User: How does this antibody Fv sit on its target, a Bacillota phosphoesterase?

Target: MRILVVSDTHGDVYSLQQAVLQQPKAEVIIHLGDGASEASDLKFQYPNKAVLQVRGNCDWGNSLPIFGIQTIEGKRFFFTHGHAYHAKSGMLSLVMAARENHADVLLFGHTHLAVTDYENGLYIMNPGTLSGSGCGRKTYGIVDITPAGIVTNIMNLR

Starting design: VH: QVQLVQSGAEVKKPGSSVKVSCKASGGSFSSYTIIWVRQAPGQGLEWMGRIIPSVGNTNYAQKFQGRVTITADKSTTTAYMELSSLRSEDTAVYYCARGLDADIYSAIADWGQGTLVTVSS VL: DIQMTQSPSTLSASVGDRVTITCRASQSISNYLAWYQQKPGKAPKLLIYKASTLQSGVPSRFSGSGSGTEFTLTISSLQPDDFATYYCQQYRRSPFTFGQGTKLEIK

Predicted structure:
Amino acid sequence: MRILVVSDTHGDVYSLQQAVLQQPKAEVIIHLGDGASEASDLKFQYPNKAVLQVRGNCDWGNSLPIFGIQTIEGKRFFFTHGHAYHAKSGMLSLVMAARENHADVLLFGHTHLAVTDYENGLYIMNPGTLSGSGCGRKTYGIVDITPAGIVTNIMNLR
Amino acid sequence: QVQLVQSGAEVKKPGSSVKVSCKASGGSFSSYTIIWVRQAPGQGLEWMGRIIPSVGNTNYAQKFQGRVTITADKSTTTAYMELSSLRSEDTAVYYCARGLDADIYSAIADWGQGTLVTVSS
Amino acid sequence: DIQMTQSPSTLSASVGDRVTITCRASQSISNYLAWYQQKPGKAPKLLIYKASTLQSGVPSRFSGSGSGTEFTLTISSLQPDDFATYYCQQYRRSPFTFGQGTKLEIK
Repeated sequence: MRILVVSDTHGDVYSLQQAVLQQPKAEVIIHLGDGASEASDLKFQYPNKAVLQVRGNCDWGNSLPIFGIQTIEGKRFFFTHGHAYHAKSGMLSLVMAARENHADVLLFGHTHLAVTDYENGLYIMNPGTLSGSGCGRKTYGIVDITPAGIVTNIMNLR
Repeated sequence: QVQLVQSGAEVKKPGSSVKVSCKASGGSFSSYTIIWVRQAPGQGLEWMGRIIPSVGNTNYAQKFQGRVTITADKSTTTAYMELSSLRSEDTAVYYCARGLDADIYSAIADWGQGTLVTVSS
Repeated sequence: DIQMTQSPSTLSASVGDRVTITCRASQSISNYLAWYQQKPGKAPKLLIYKASTLQSGVPSRFSGSGSGTEFTLTISSLQPDDFATYYCQQYRRSPFTFGQGTKLEIK
């Protein structure tokens, strides 16, 4: 199972659509916030894919949850934008929340800094940003669930 | 022990809408998928759609896209299925159901009692 | 959409018989296959999930096998209570389609 992880699209509809087109085998798309409108449109464009969204700090006037907890192919995902967990100030609150929820995978955004990491049974990923506004490279994440385990990758859009 | 109790039978005219409720009790609600399946008289099972209540995400079978709306209220542990623009072919028993476990990719373990919706002129 | 095709559509058998129902997927679903039993006027009941795992409370005379595109449900010694319609379902890719059903008639 391939999971496409995107965040902080900030209205860049084109870059989001390109990430999905580069990963046609991804059956689950997780959008970590700050792009609620363009992420919601994916549900109509790809009705056979599961599109999971959480609310970022820039997502006003919607009913999206602050975090999600969901099992996908036997792996438990804790995913959030990260602003409610002070992600710009460090990882302590995020990792504690993920472990309290018995997560196998922690996904977060907000910092626009792509990272993959592994810590004592927990996979940690920030996919970076797909925004065109000035912070360097546009990136997204891939989580592959295989019989051998979890594989994470950061991908450049291009 | 999970129980799914559905709203009662309804008789509807063509062109109208129906909204069937599904109250869950005796288990977790928000971490499990809620599925809607229908069965026309003498026919097989037809998957209509599902909702993931924790994030509000829905998927619908293409046949129902644009006519069906599935929602969930976590505070009342109740799911709803609304089908609009009813036709005589929509006469069926409508089941709500819950996944076996919290996985998106889960078989169906718990079924409601069914709600007969009859669409007649 | 993944099409699920069951065979036979109707099966007549006697108490004590071994019966087999097959289910074919139009594309690979790995082991994401469930079997359900439905009696007239009742909601379906889960028998088998993950192609071969028996649901709690289901008699051991029921078994499932297969992976990829070909699957079987077997009842090793048919009992009167097994008169019902049987459905397969894939849950690998939305929409999670059902087979058309197999009506098992006890002769």

Model: All structures and binding outcomes here are predicted, not measured. Numbering runs sequentially along each chain.

Heavy-chain CDR-H3 lies along the target's Gln70 to Gly74, with Tyr105 reaching target Met1 and Val28. CDR-H2 meets target Val51, Leu52 and Phe79. Light-chain Tyr32 hydrogen-bonds to target Glu73, while CDR-L3 touches Glu27 and Asn48.

User: What's your verdict on heavy-chain Ala102Lys with Tyr105Phe: help, hindrance or neither?

Model: A predicted help, so this mutant becomes the parent sequence. Lys102 keeps the backbone hydrogen bond to target Gln70. Phe105 leaves target Glu73 but stays against nonpolar Met1, Val28 and Ile72. No new contact explains the gain, and neither edit can be credited alone.

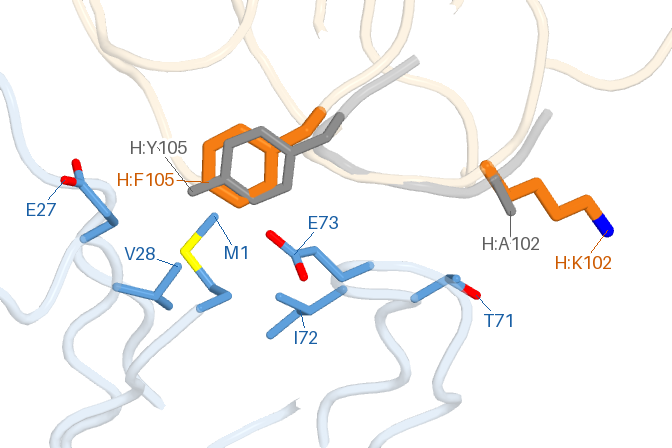
Heavy-chain Ala102Lys and Tyr105Phe near target Met1, Val28 and Ile72, with old side chains gray, new ones orange and target residues blue. In every panel, a dashed line is a polar contact in that particular model; the text follows the consensus of the predictions, so the two can differ.

User: What's the expected outcome of heavy-chain Asp103Met?

Model: Binding is likely greatly impaired, and no reliable pose emerges. Asp103 hydrogen-bonds to the target backbone at Glu73 and Gly74, an anchor that methionine's greasy side chain probably cannot replace.

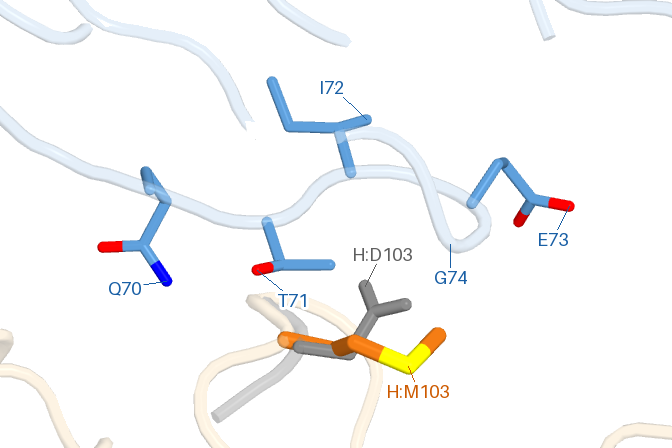
Heavy-chain Asp103Met beside target Thr71 to Gly74.

User: Does light-chain Ser94Val increase binding, decrease it or leave it unchanged?

Model: Essentially unchanged in the prediction, so serine stays. Both residues rest against target Asn48 and hydrogen-bond to it through their own backbone, which suggests the hydroxyl is dispensable.

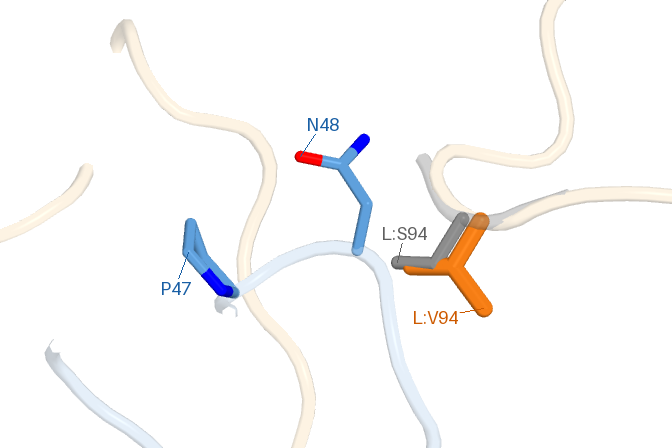
Light-chain Ser94Val beside target Pro47 and Asn48.

User: If I drop heavy-chain Asp103Tyr plus light-chain Tyr32Glu from the panel, do I miss a better binder?

Model: No, predicted binding declines. The antibody shifts pose, with Tyr103 against target Val13, Gln17 and Gln45, and Glu32 near like-charged target Asp41. Losing Asp103's anchor while putting an acid where Tyr32 meets target Glu73 plausibly disfavors the original site.

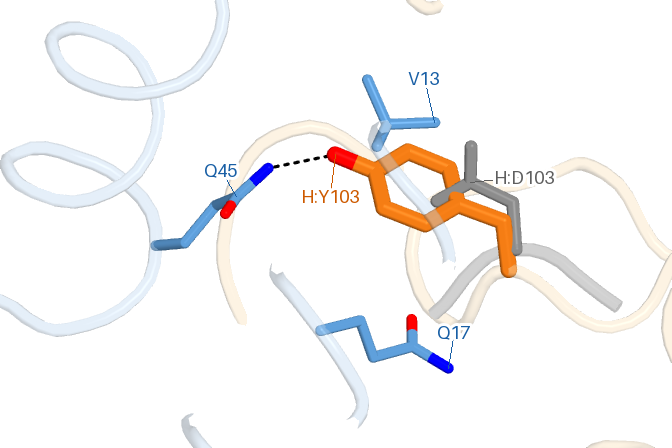
Heavy-chain Asp103Tyr near target Val13, Gln17 and Gln45, with the old binder laid onto the new pose.

User: So if I introduce heavy-chain Asn57Ile and Ile104His, does binding go down?

Model: Yes, it's predicted to drop sharply, with no dependable pose. Isoleucine cannot reproduce Asn57's hydrogen bond to the target's Val51 backbone, and polar histidine may suit Ile104's place against target Ile72 poorly. Either could be responsible.

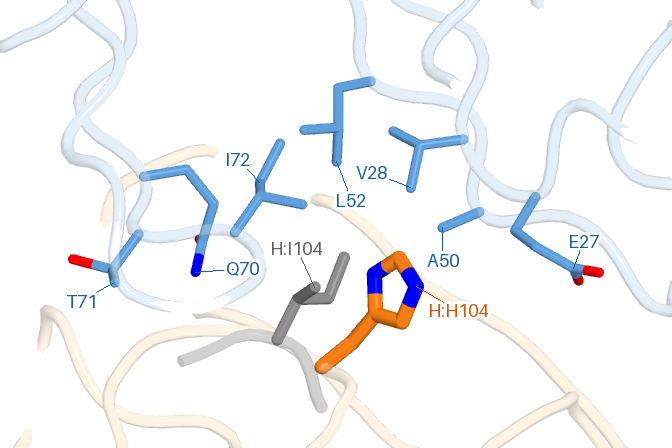
Heavy-chain Ile104His near target Val28, Gln70 and Ile72, with the mutant laid onto the parent's pose.

User: Are heavy-chain Ile52Thr and Lys102Leu together a help or a hindrance?

Model: A predicted hindrance. Position 52 still only grazes target Gln70, and position 102 keeps its backbone bond there. However, heavy-chain Asn57 and light-chain Ser94 lose their hydrogen bonds to target Val51 and Asn48, so the cost may be indirect.

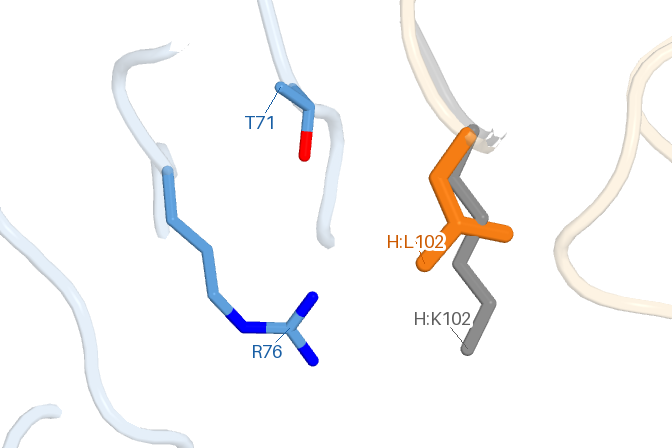
Heavy-chain Lys102Leu near target Thr71 and Arg76.

User: How should light-chain Tyr32Lys compare with the parent sequence?

Model: Binding is likely improved, and the edit carries forward. Tyrosine's hydrogen bond and packing with target Glu73 give way to a salt bridge, so pairing that acid with a positive charge probably pays. Light-chain Asp1 also gains a hydrogen bond to target Asn48.

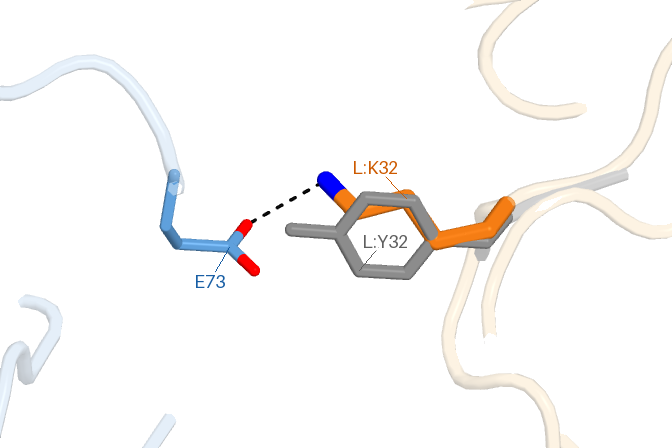
Light-chain Tyr32Lys beside target Glu73.

User: How would you classify the effect of heavy-chain Ile52Tyr with Asp103Tyr?

Model: Predicted binding is greatly decreased. The antibody moves, bringing Tyr52 to target Gln18 and Leu21, and Tyr103 again to Val13, Gln17 and Gln45. Both displaced mutants share Asp103Tyr, which implicates the lost anchor, though Tyr52 may contribute.

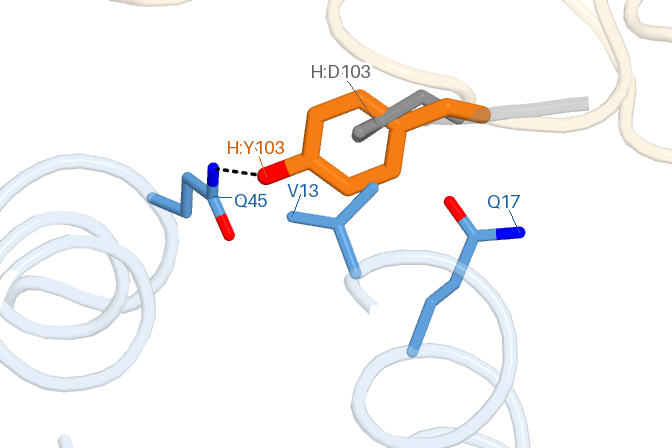
Heavy-chain Asp103Tyr near target Val13, Gln17 and Gln45, with the old binder laid onto the new pose.

User: Would skipping heavy-chain Val55Leu plus Ile104Leu mean missing a better binder?

Model: Yes, it's predicted to bind better and becomes the parent sequence. Val55 only brushes the target, whereas the longer Leu55 settles against Gly68 and Phe79. Leu104 keeps the backbone pairing with target Thr71 and contact with Ile72, adding Val28 and Gln70. Heavy-chain Gln65 also reaches target Phe44. Snugger packing probably helps, but the edits' shares are unknown.

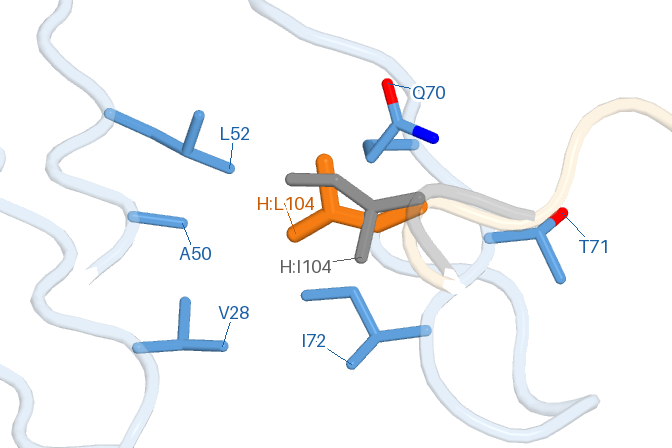
Heavy-chain Ile104Leu among target Val28, Gln70, Thr71 and Ile72.

User: If I introduce heavy-chain Asp103Thr and Phe105Lys, does binding fall?

Model: Yes, modelled binding drops. Thr103 touches target Thr71 but loses the bonds to Glu73 and Gly74. Lys105 gains a salt bridge with target Glu27 while giving up Val28 and Ile72, and light-chain Arg93 loses its own Glu27 bridge. The new charge pair apparently cannot offset these losses.

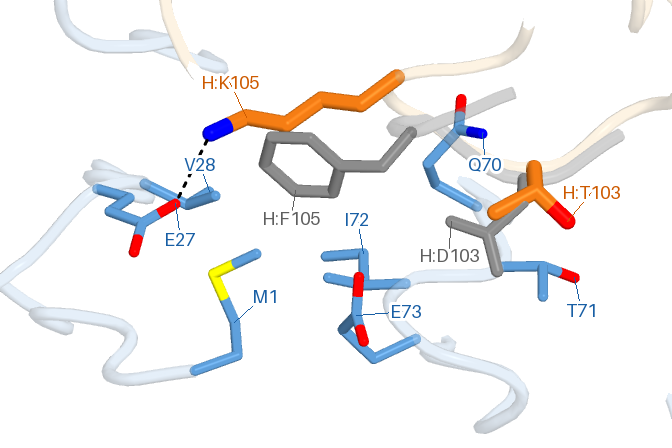
Heavy-chain Asp103Thr and Phe105Lys near target Glu27, Val28, Ile72 and Glu73.

User: What's the verdict on heavy-chain Phe105Tyr alone?

Model: Neither help nor hindrance, as predicted, so phenylalanine stays. Both rings lie against target Met1, Val28 and Ile72, though heavy-chain Leu104 loses some packing. This hints that Lys102 matters more in the first mutant, although the surrounding sequence now differs.

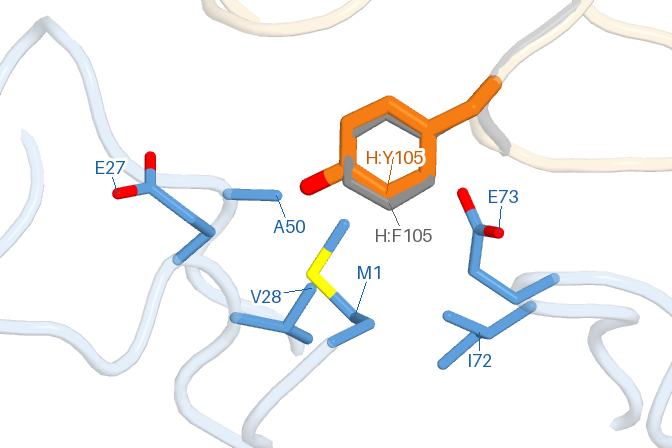
Heavy-chain Phe105Tyr beside target Met1, Val28 and Ile72.

User: What do you expect from light-chain Arg93Ser?

Model: Binding is likely comparable to the parent sequence, which keeps arginine. Serine gives up the salt bridge with target Glu27 but hydrogen-bonds to the Asn48 backbone. Either that compensates or the bridge contributes little.

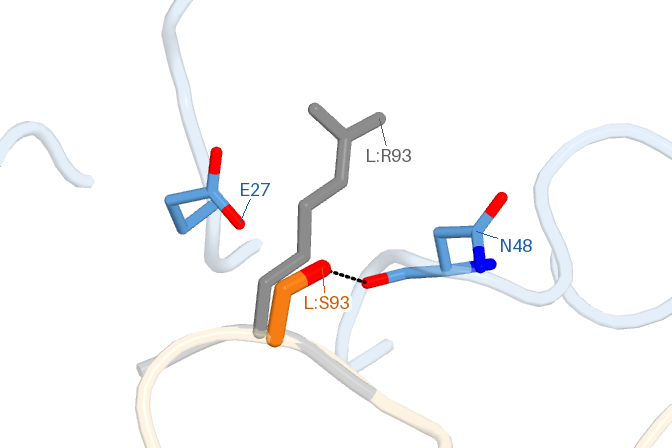
Light-chain Arg93Ser near target Glu27 and Asn48.

User: With heavy-chain Asn57Val and Phe105Trp, is binding increased, decreased or unchanged?

Model: Decreased, according to the prediction. Val57 still touches target Leu52 but loses the Val51 hydrogen bond. Trp105 retains only target Met1, perhaps being too bulky to nestle against Val28 and Ile72. Both edits could cost something.

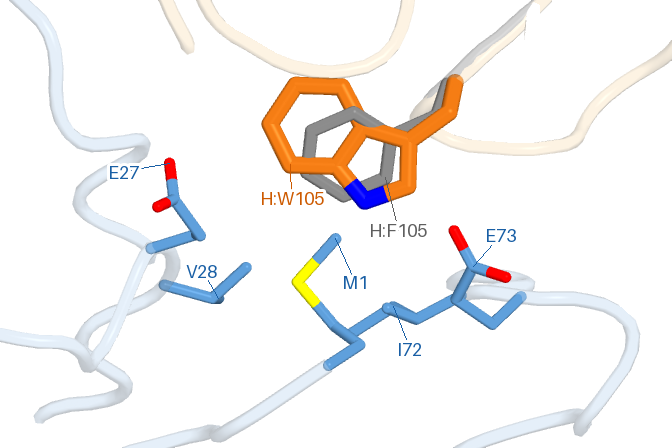
Heavy-chain Phe105Trp near target Met1, Val28 and Ile72.

User: Would leaving out heavy-chain Asn57Ile alone cost me a better binder?

Model: No, computed binding declines. Isoleucine keeps the contact with target Leu52 but forfeits the Val51 bond, and a new bond from heavy-chain Asn59 to the target's Lys49 backbone apparently doesn't compensate. The steeper fall when paired with Ile104His suggests histidine does its own harm, though the parent sequences differ.

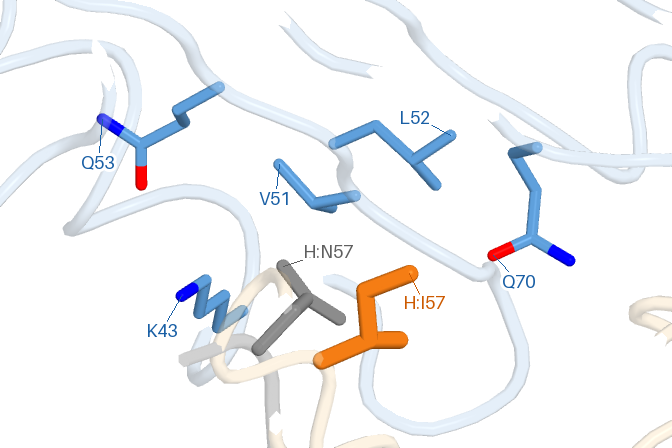
Heavy-chain Asn57Ile beside target Val51 and Leu52.

User: Which design comes out best overall?

Model: The one with heavy-chain Val55Leu, Ala102Lys, Ile104Leu and Tyr105Phe, plus light-chain Tyr32Lys. It has a confidently modelled interface and far better predicted binding than the start.

Final design: VH: QVQLVQSGAEVKKPGSSVKVSCKASGGSFSSYTIIWVRQAPGQGLEWMGRIIPSLGNTNYAQKFQGRVTITADKSTTTAYMELSSLRSEDTAVYYCARGLDKDLFSAIADWGQGTLVTVSS VL: DIQMTQSPSTLSASVGDRVTITCRASQSISNKLAWYQQKPGKAPKLLIYKASTLQSGVPSRFSGSGSGTEFTLTISSLQPDDFATYYCQQYRRSPFTFGQGTKLEIK

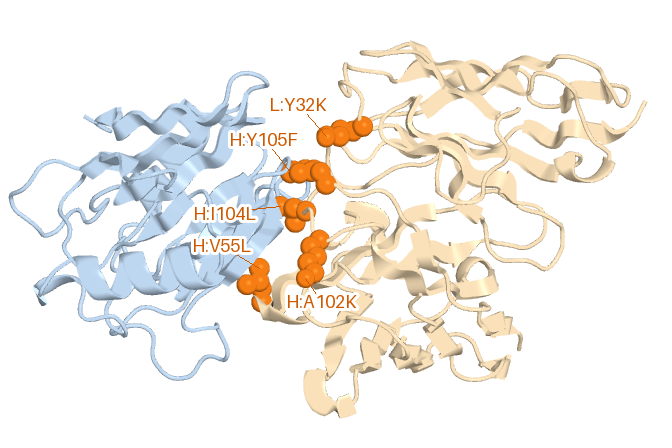
The whole final complex, with the target pale blue, the binder pale orange and side chains that differ from the start as orange spheres.

User: So what does this target want from a binder?

Model: The predictions favor polar anchors to its backbone: heavy-chain Asp103 for target Glu73 and Gly74, and heavy-chain Asn57 for target Val51. Around those, they favor leucines at heavy-chain 55 and 104, phenylalanine or tyrosine at 105 against the target's nonpolar patch, and tentatively lysine at 102. Light-chain 32 does best with lysine facing target Glu73, while light-chain 93 and 94 tolerate the substitutions tried.

Avoid replacing either anchor. On weaker evidence from paired edits, also avoid histidine at heavy-chain 104, lysine or tryptophan at 105, and an acid at light-chain 32.